Reading a nanobody interface on SdhE

The target is the FAD assembly factor SdhE from Pseudomonadota: MDERAVERLKWRSRRGLLELDIVFERYWKLNGGEMAAAEAKVLEALLLLPDNDLLDLVMGRARAKDAASAALVEKLKAV

The starting nanobody, numbered sequentially along its chain, is: QVQLQESGGGLVQAGGSLRLSCAASGNIFILGGMGWYRQAPGKEREFVAAIDYRGRLYYADSVKGRFTISRDNAKNTVYLQMNSLKPEDTAVYYCASEKEEYWGQGTQVTVSS

A model of the two together, with the target as the first chain:
């Protein structure tokens, strides 16, 4: 995806929950302006989740439903 | 329930300027940030610019330096100032909430060469 798609995802990751916003701020610092299209698709799906559900995944209080989401959630937990 | 209403579109010559507005009404507290998208005929809708709940700004590379997004919280309105317009900017412009649950009806921007 181009830089335009990445900017949209950065915006959509700003959820207004402090812990979640900190995690995504760190994620974007590490993963920068270019990302694989497959990872972008998984992130877009995670961002469709309600804020508290996404927070629960990232804090380790819940498990992702599929392998691709689980891999990205582990990456988010590690930032 | 939230309603979003765009305004300010029109016909302008290349090099000109337009200012779009997106007014929000209803239960605005469920909105996060607000963003602008555009869709030209036969093309996919694309991200243009956004402002998040704390006022951080996001721009597509193709509009950086030419477009400025801003917000007036007292009026619950987000603005897109579009300068140095090009024919490539011709599209229907939509505003949308951060989770893309609420969309305006769109406003046409036409830039003639």
């Amino acid at each position: 995806m181009d830089e335009r798609a990445v900017e949209r995802l950065k915006w959509r990751s700003r959820r207004g929950l402090l812990e979640l916003d900190i995690v995504f701020e760190r994620y974007w610092k590490l993963n920068g302006g270019e990302m694989a299209a497959a990872e972008a698709k998984v992130l877009e799906a995670l961002l469709l989740l309600p804020d508290n559900d996404l927070l629960d995944l990232v804090m380790g209080r819940a498990r992702a439903k599929d392998a691709a989401s689980a891999a990205l959630v582990e990456k988010l937990k590690a930032v | 329930q939230v309603q979003l209403q765009e305004s300010g579109g029109g016909l302008v010559q290349a090099g000109g300027s337009l200012r779009l507005s997106c007014a929000a009404s209803g239960n605005i507290f469920i909105l996060g940030g607000m963003g602008w998208y555009r869709q030209a005929p036969g093309k996919e809708r694309e991200f243009v610019a956004a402002i998040d709940y704390r006022g951080r700004l996001y721009y597509a590379d193709s509009v950086k330096g030419r477009f400025t997004i801003s917000r007036d919280n007292a009026k619950n309105t987000v603005y897109l100032q579009m300068n140095s317009l090009k024919p490539e900017d011709t599209a229907v412009y939509y505003c949308a909430s951060e989770k893309e649950e609420y969309w305006g009806q769109g406003t046409q921007v036409t830039v003639s060469s």

Every structure here is computed, and every binding outcome is a prediction drawn from those structures rather than a measurement.

What does E98N do in the binder's CDR3?

Prediction: The substitution is advantageous, and this design becomes the incumbent. N98 keeps the glutamate's contacts with target W11 and R12 and forms a hydrogen bond to the W11 backbone. An amide can donate hydrogen bonds where a carboxylate cannot, which may explain the gain.

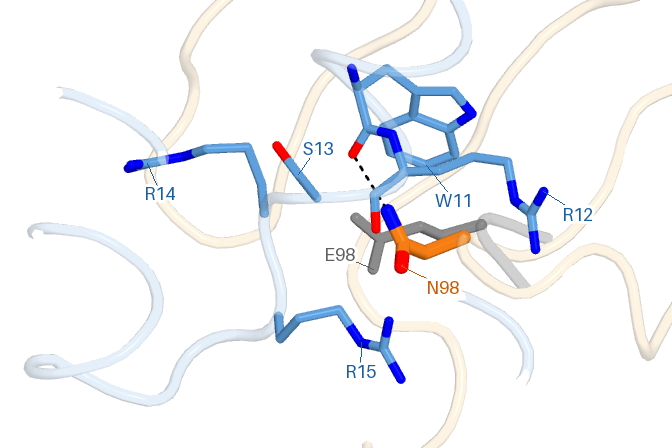
E98N beside target W11, R12 and R15, with the old side chain gray, the new one orange and target residues blue. Throughout, dashed lines are the polar contacts of just the one model drawn; the description keeps to bonds found in a majority of the models.

How does Y53D fare in CDR2?

Prediction: It is damaging. Y53 lies against target G16 and D21 and hydrogen-bonds to D21. Aspartate trades these contacts for a salt bridge with target R14, apparently a poor exchange for the tyrosine's reach.

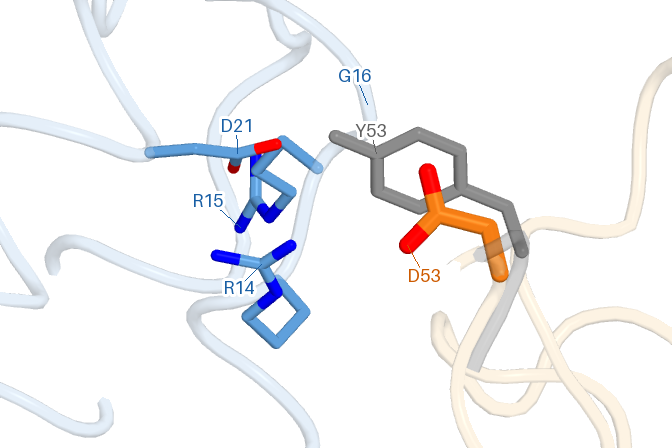
Y53D with target R14, G16 and D21.

What follows from combining G32I, R54S, N98E and K99R across the CDRs?

Prediction: The set is deleterious. S54 hydrogen-bonds to target R14 and R99 keeps the salt bridge with target D51, but I32 finds no stable partner and E98 loses the asparagine's hold on W11 and R12. Undoing the first step may contribute, though no single substitution can be blamed.

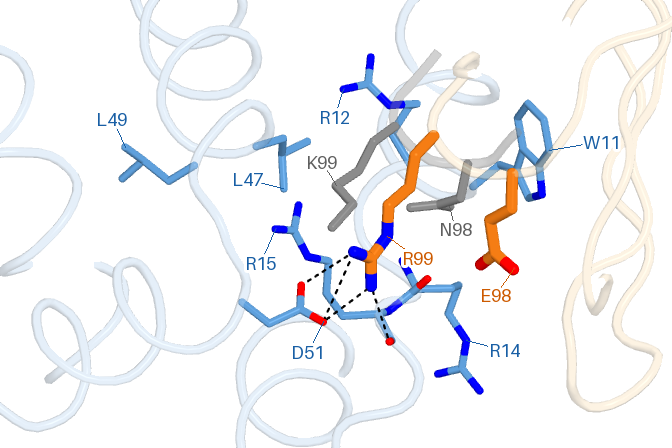
K99R and N98E with target W11, R12, R15 and D51.

What happens with K99W in CDR3?

Prediction: This step is severely damaging. K99 lies along target R15 and forms a salt bridge with D51, whereas the tryptophan variant cannot be placed reliably on the target. Lost charge and added bulk are both plausible causes.

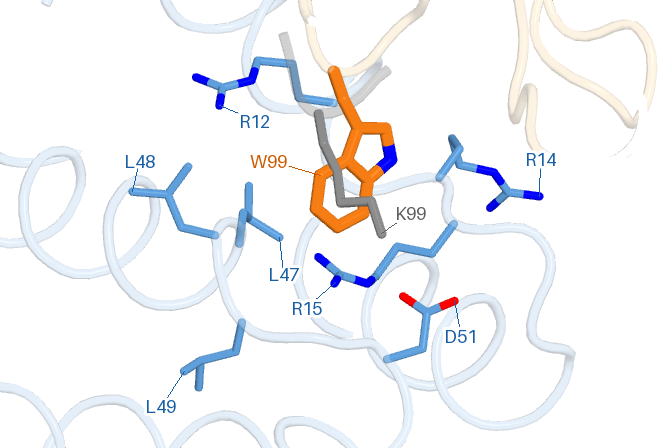
K99W near target R15, L49 and D51.

And Y59M, in CDR2?

Prediction: The change is beneficial and gives a new incumbent. Y59 only grazes target E7, while M59 hydrogen-bonds to it through the binder's backbone. Binder F47 also gains contact with target R4, so the benefit may come from how the surrounding region settles.

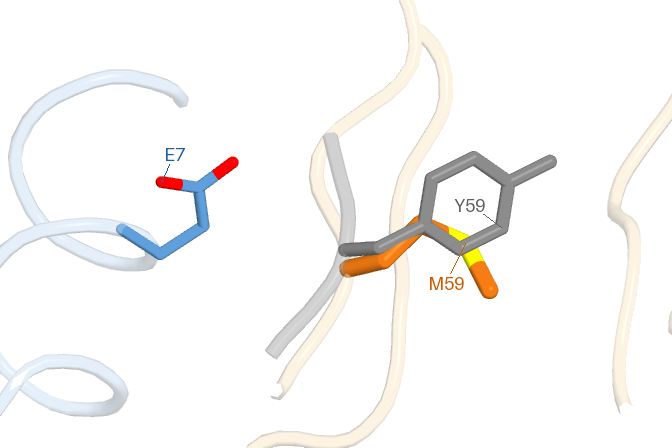
Y59M beside target E7.

What is the effect of I51P, also in CDR2?

Prediction: Proline is deleterious here. Where isoleucine hardly meets target W11, P51 makes a backbone hydrogen bond to it, but binder Y37 loses contact with target R8, and Y53 with R14. Proline's rigid backbone may unsettle the strand leading into the loop.

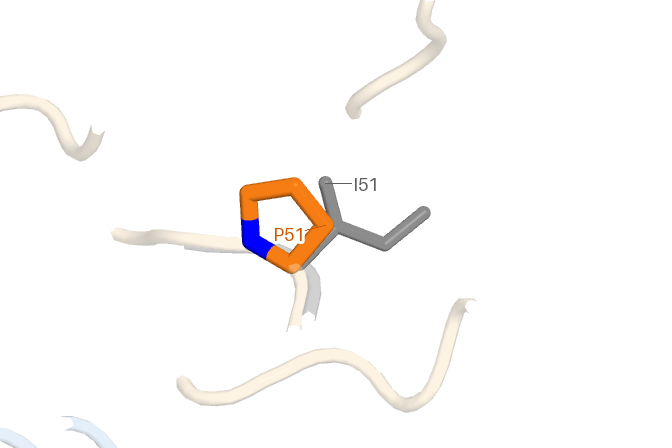
I51P, with no target residue close enough to be drawn.

How do G32F in CDR1 and Y53Q, R56H and Y58K in CDR2 perform together?

Prediction: They are strongly damaging, and no dependable complex emerges. In the incumbent, G32 hydrogen-bonds to target W11 through its backbone, Y53 bonds to D21, R56 pairs with E25, and Y58 covers E7, K10 and W11. Replacing so much of the interface at once leaves the cause unresolved.

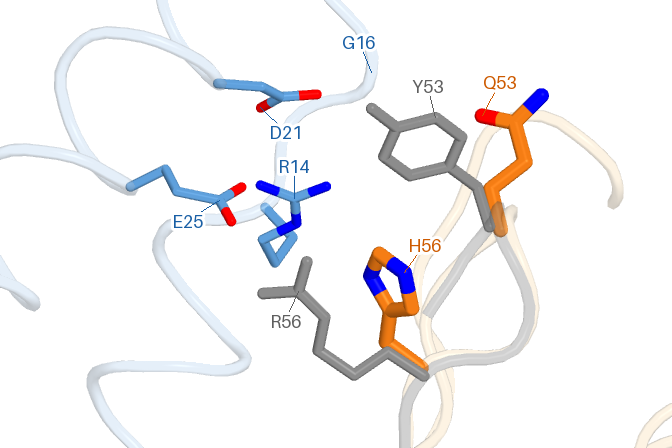
Y53Q and R56H laid onto the earlier design's pose, with target R14, G16, D21 and E25.

What about G32N alone, in CDR1?

Prediction: It is neutral, and the incumbent stays. The glycine's backbone hydrogen bond to target W11 gives way to a marginal contact, which suggests that this bond is dispensable.

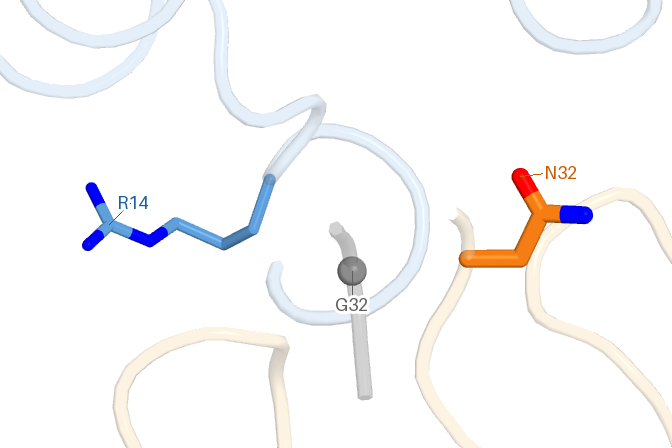
G32N near target R14.

What comes of L31I and M34I in CDR1 with Y53W and M59Y in CDR2?

Prediction: The combination is highly deleterious. Binder positions 31 and 34 have little or no target contact either way. W53 loses the tyrosine's contacts with target R14, G16 and D21, and Y59 gives up the backbone bond to E7. Both losses echo earlier steps, but their shares cannot be separated.

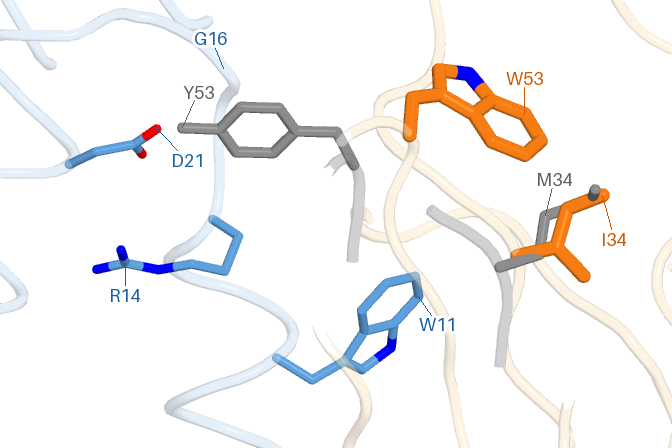
Y53W and M34I with target W11, R14, G16 and D21.

How does the design respond to L31I, G32N, M59R and K99R, spread over the CDRs?

Prediction: This set is advantageous and becomes the incumbent. R99 gives up the lysine's salt bridge with target D51, lying instead against R15, L49 and P50 and hydrogen-bonding to the backbone of L48 and L49. N32 now bonds to D51, binder N98 to target R15, and binder E100 pairs with target R12. I31 remains without a stable contact, and R59 loses the backbone bond to E7.

G32N is neutral alone and K99R appears in an earlier damaging set, so the gain may depend on their working together, although no variant isolates that pair.

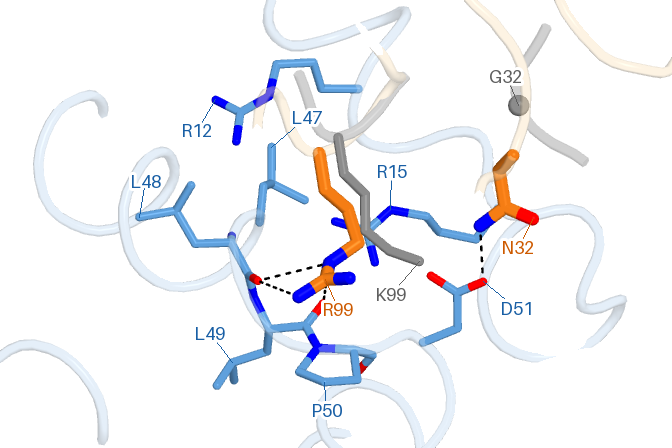
K99R and G32N with target R15, L48, L49, P50 and D51.

What does M34K do in CDR1?

Prediction: Lysine is damaging. Both side chains only skim target W11, so the contacts offer no explanation. This position usually faces a nanobody's core, where a charge would be costly.

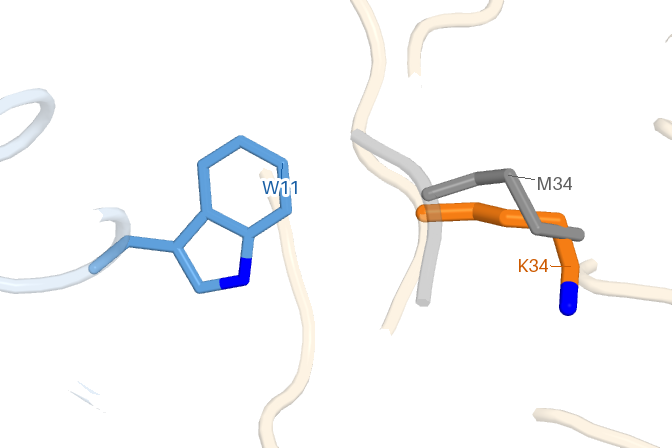
M34K near target W11.

How does S97T fare at the base of CDR3?

Prediction: It is strongly deleterious. Serine and threonine alike scarcely reach target W11, yet neighboring N98 loses its bond to the W11 backbone and its side-on contact with R12, and binder Y37 loses W11. The added methyl group may displace the loop, and new polar contacts elsewhere do not compensate.

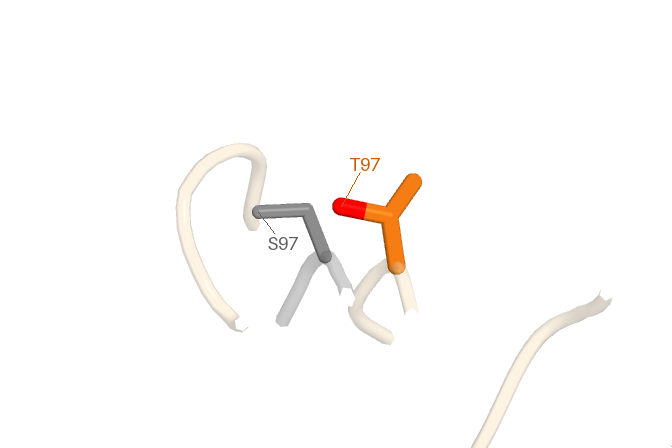
S97T, with no target residue close enough to be drawn.

What follows from R54K in CDR2?

Prediction: The substitution is tolerated, with no clear change, and is not kept. R54 sits near the like charge of target R14, while K54 makes only faint contact with it. Binder Y53 regains contact with R14, to no evident benefit.

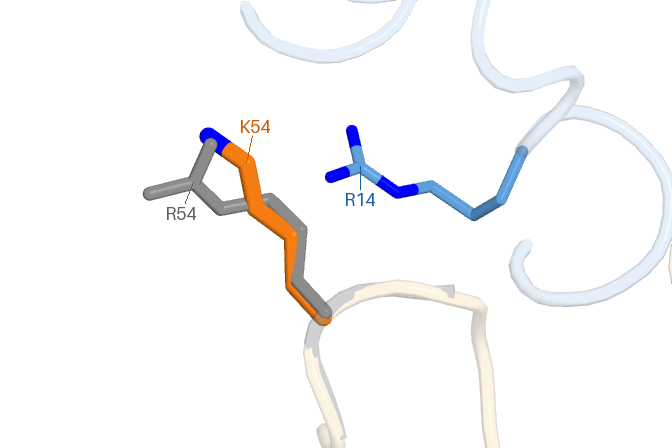
R54K beside target R14.

And G35N, at the end of CDR1?

Prediction: This is severely damaging. G35 lies at the edge of target W11, and with asparagine the model finds no trustworthy binding arrangement. The absence of a side chain probably leaves room for the tryptophan.

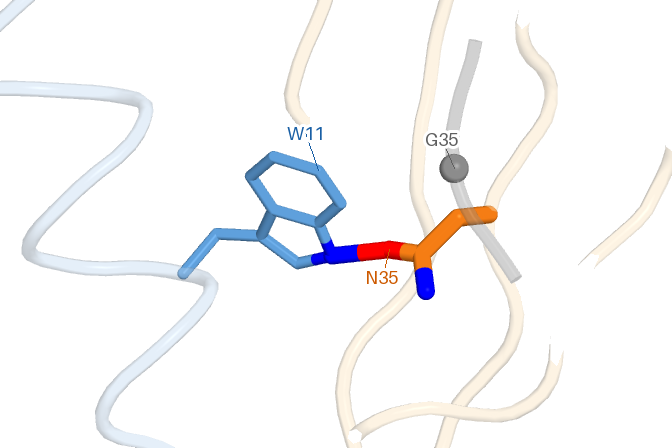
G35N next to target W11.

What is the result of G33I in the same loop?

Prediction: The step is highly deleterious. G33 also borders target W11, and the isoleucine variant has no reliable placement. A branched side chain may crowd the target or disfavor a backbone shape that glycine allows.

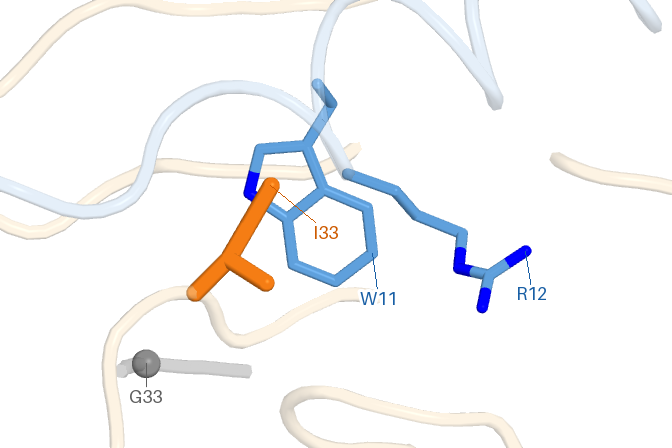
G33I laid onto the earlier design's pose, with target W11 and R12.

What happens with R99L in CDR3?

Prediction: Leucine is strongly damaging. It keeps contact with target R15 but loses arginine's contact with L49 and P50 and the backbone bonds to L48 and L49. Binder N32 also releases D51. Hydrophobic contact alone seems insufficient here.

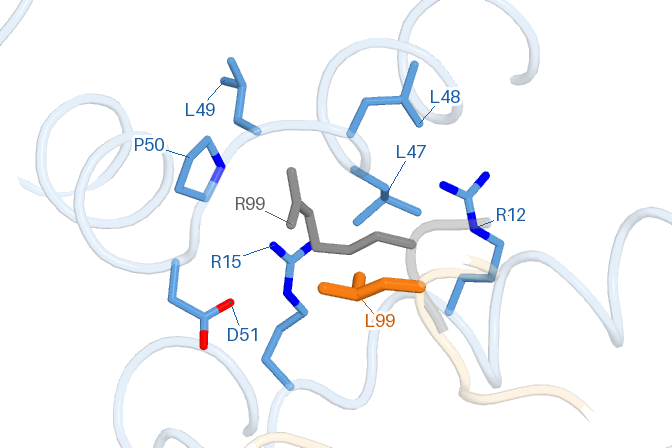
R99L with target R15, L48, L49, P50 and D51.

How does R99I compare with the incumbent?

Prediction: It too is severely deleterious. I99 merely brushes target R12 and R15, and the bonds to L48 and L49 disappear, as does the link from binder N32 to target D51. Taken with tryptophan and leucine, this suggests a need for a long, positively charged hydrogen-bond donor.

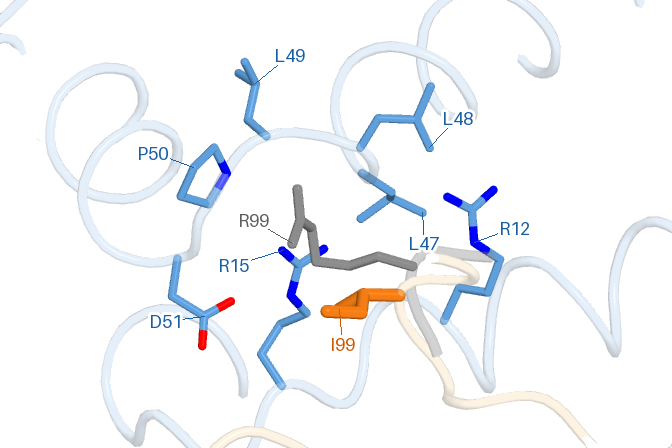
R99I with target R12, R15, L48, L49 and D51.

The best design overall carries L31I, G32N, Y59R, E98N and K99R relative to the start. Its interface is modelled with confidence, and it is predicted to bind far better than the starting nanobody.

Its sequence is: QVQLQESGGGLVQAGGSLRLSCAASGNIFIINGMGWYRQAPGKEREFVAAIDYRGRLYRADSVKGRFTISRDNAKNTVYLQMNSLKPEDTAVYYCASNREEYWGQGTQVTVSS

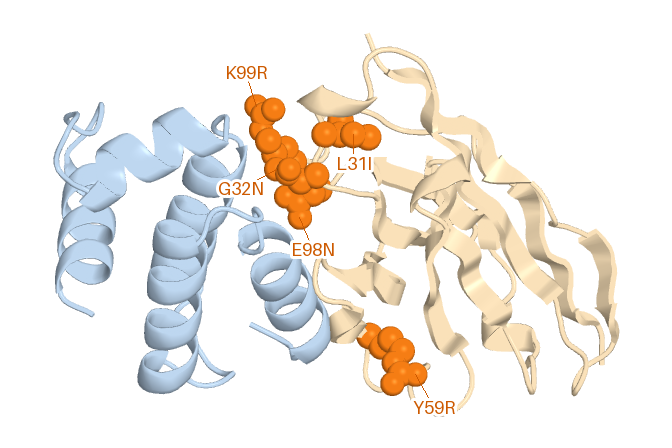
The final complex, with the target pale blue, the binder pale orange and side chains that differ from the start as orange spheres.

What, then, does SdhE want from a binder? The predictions favor surrounding target W11 with binder Y37, F47, A50, Y58 and N98, while keeping glycine at 33 and 35 and serine at 97. They favor an amide at 98 to bond with the W11 backbone, tyrosine at 53 to reach target D21, and arginine at 99 to engage the backbone of L48 and L49, accompanied by N32 bonding to D51. Acidic binder residues, none tested by substitution, meet the target's arginines: E46 pairs with R4, D52 with R14, and E100 with R8 and R12.

The predictions argue against hydrophobic residues at binder position 99, added bulk at 33, 35 or 97, lysine at 34, proline at 51 and aspartate at 53. Even positions with almost no target contact can be costly to change.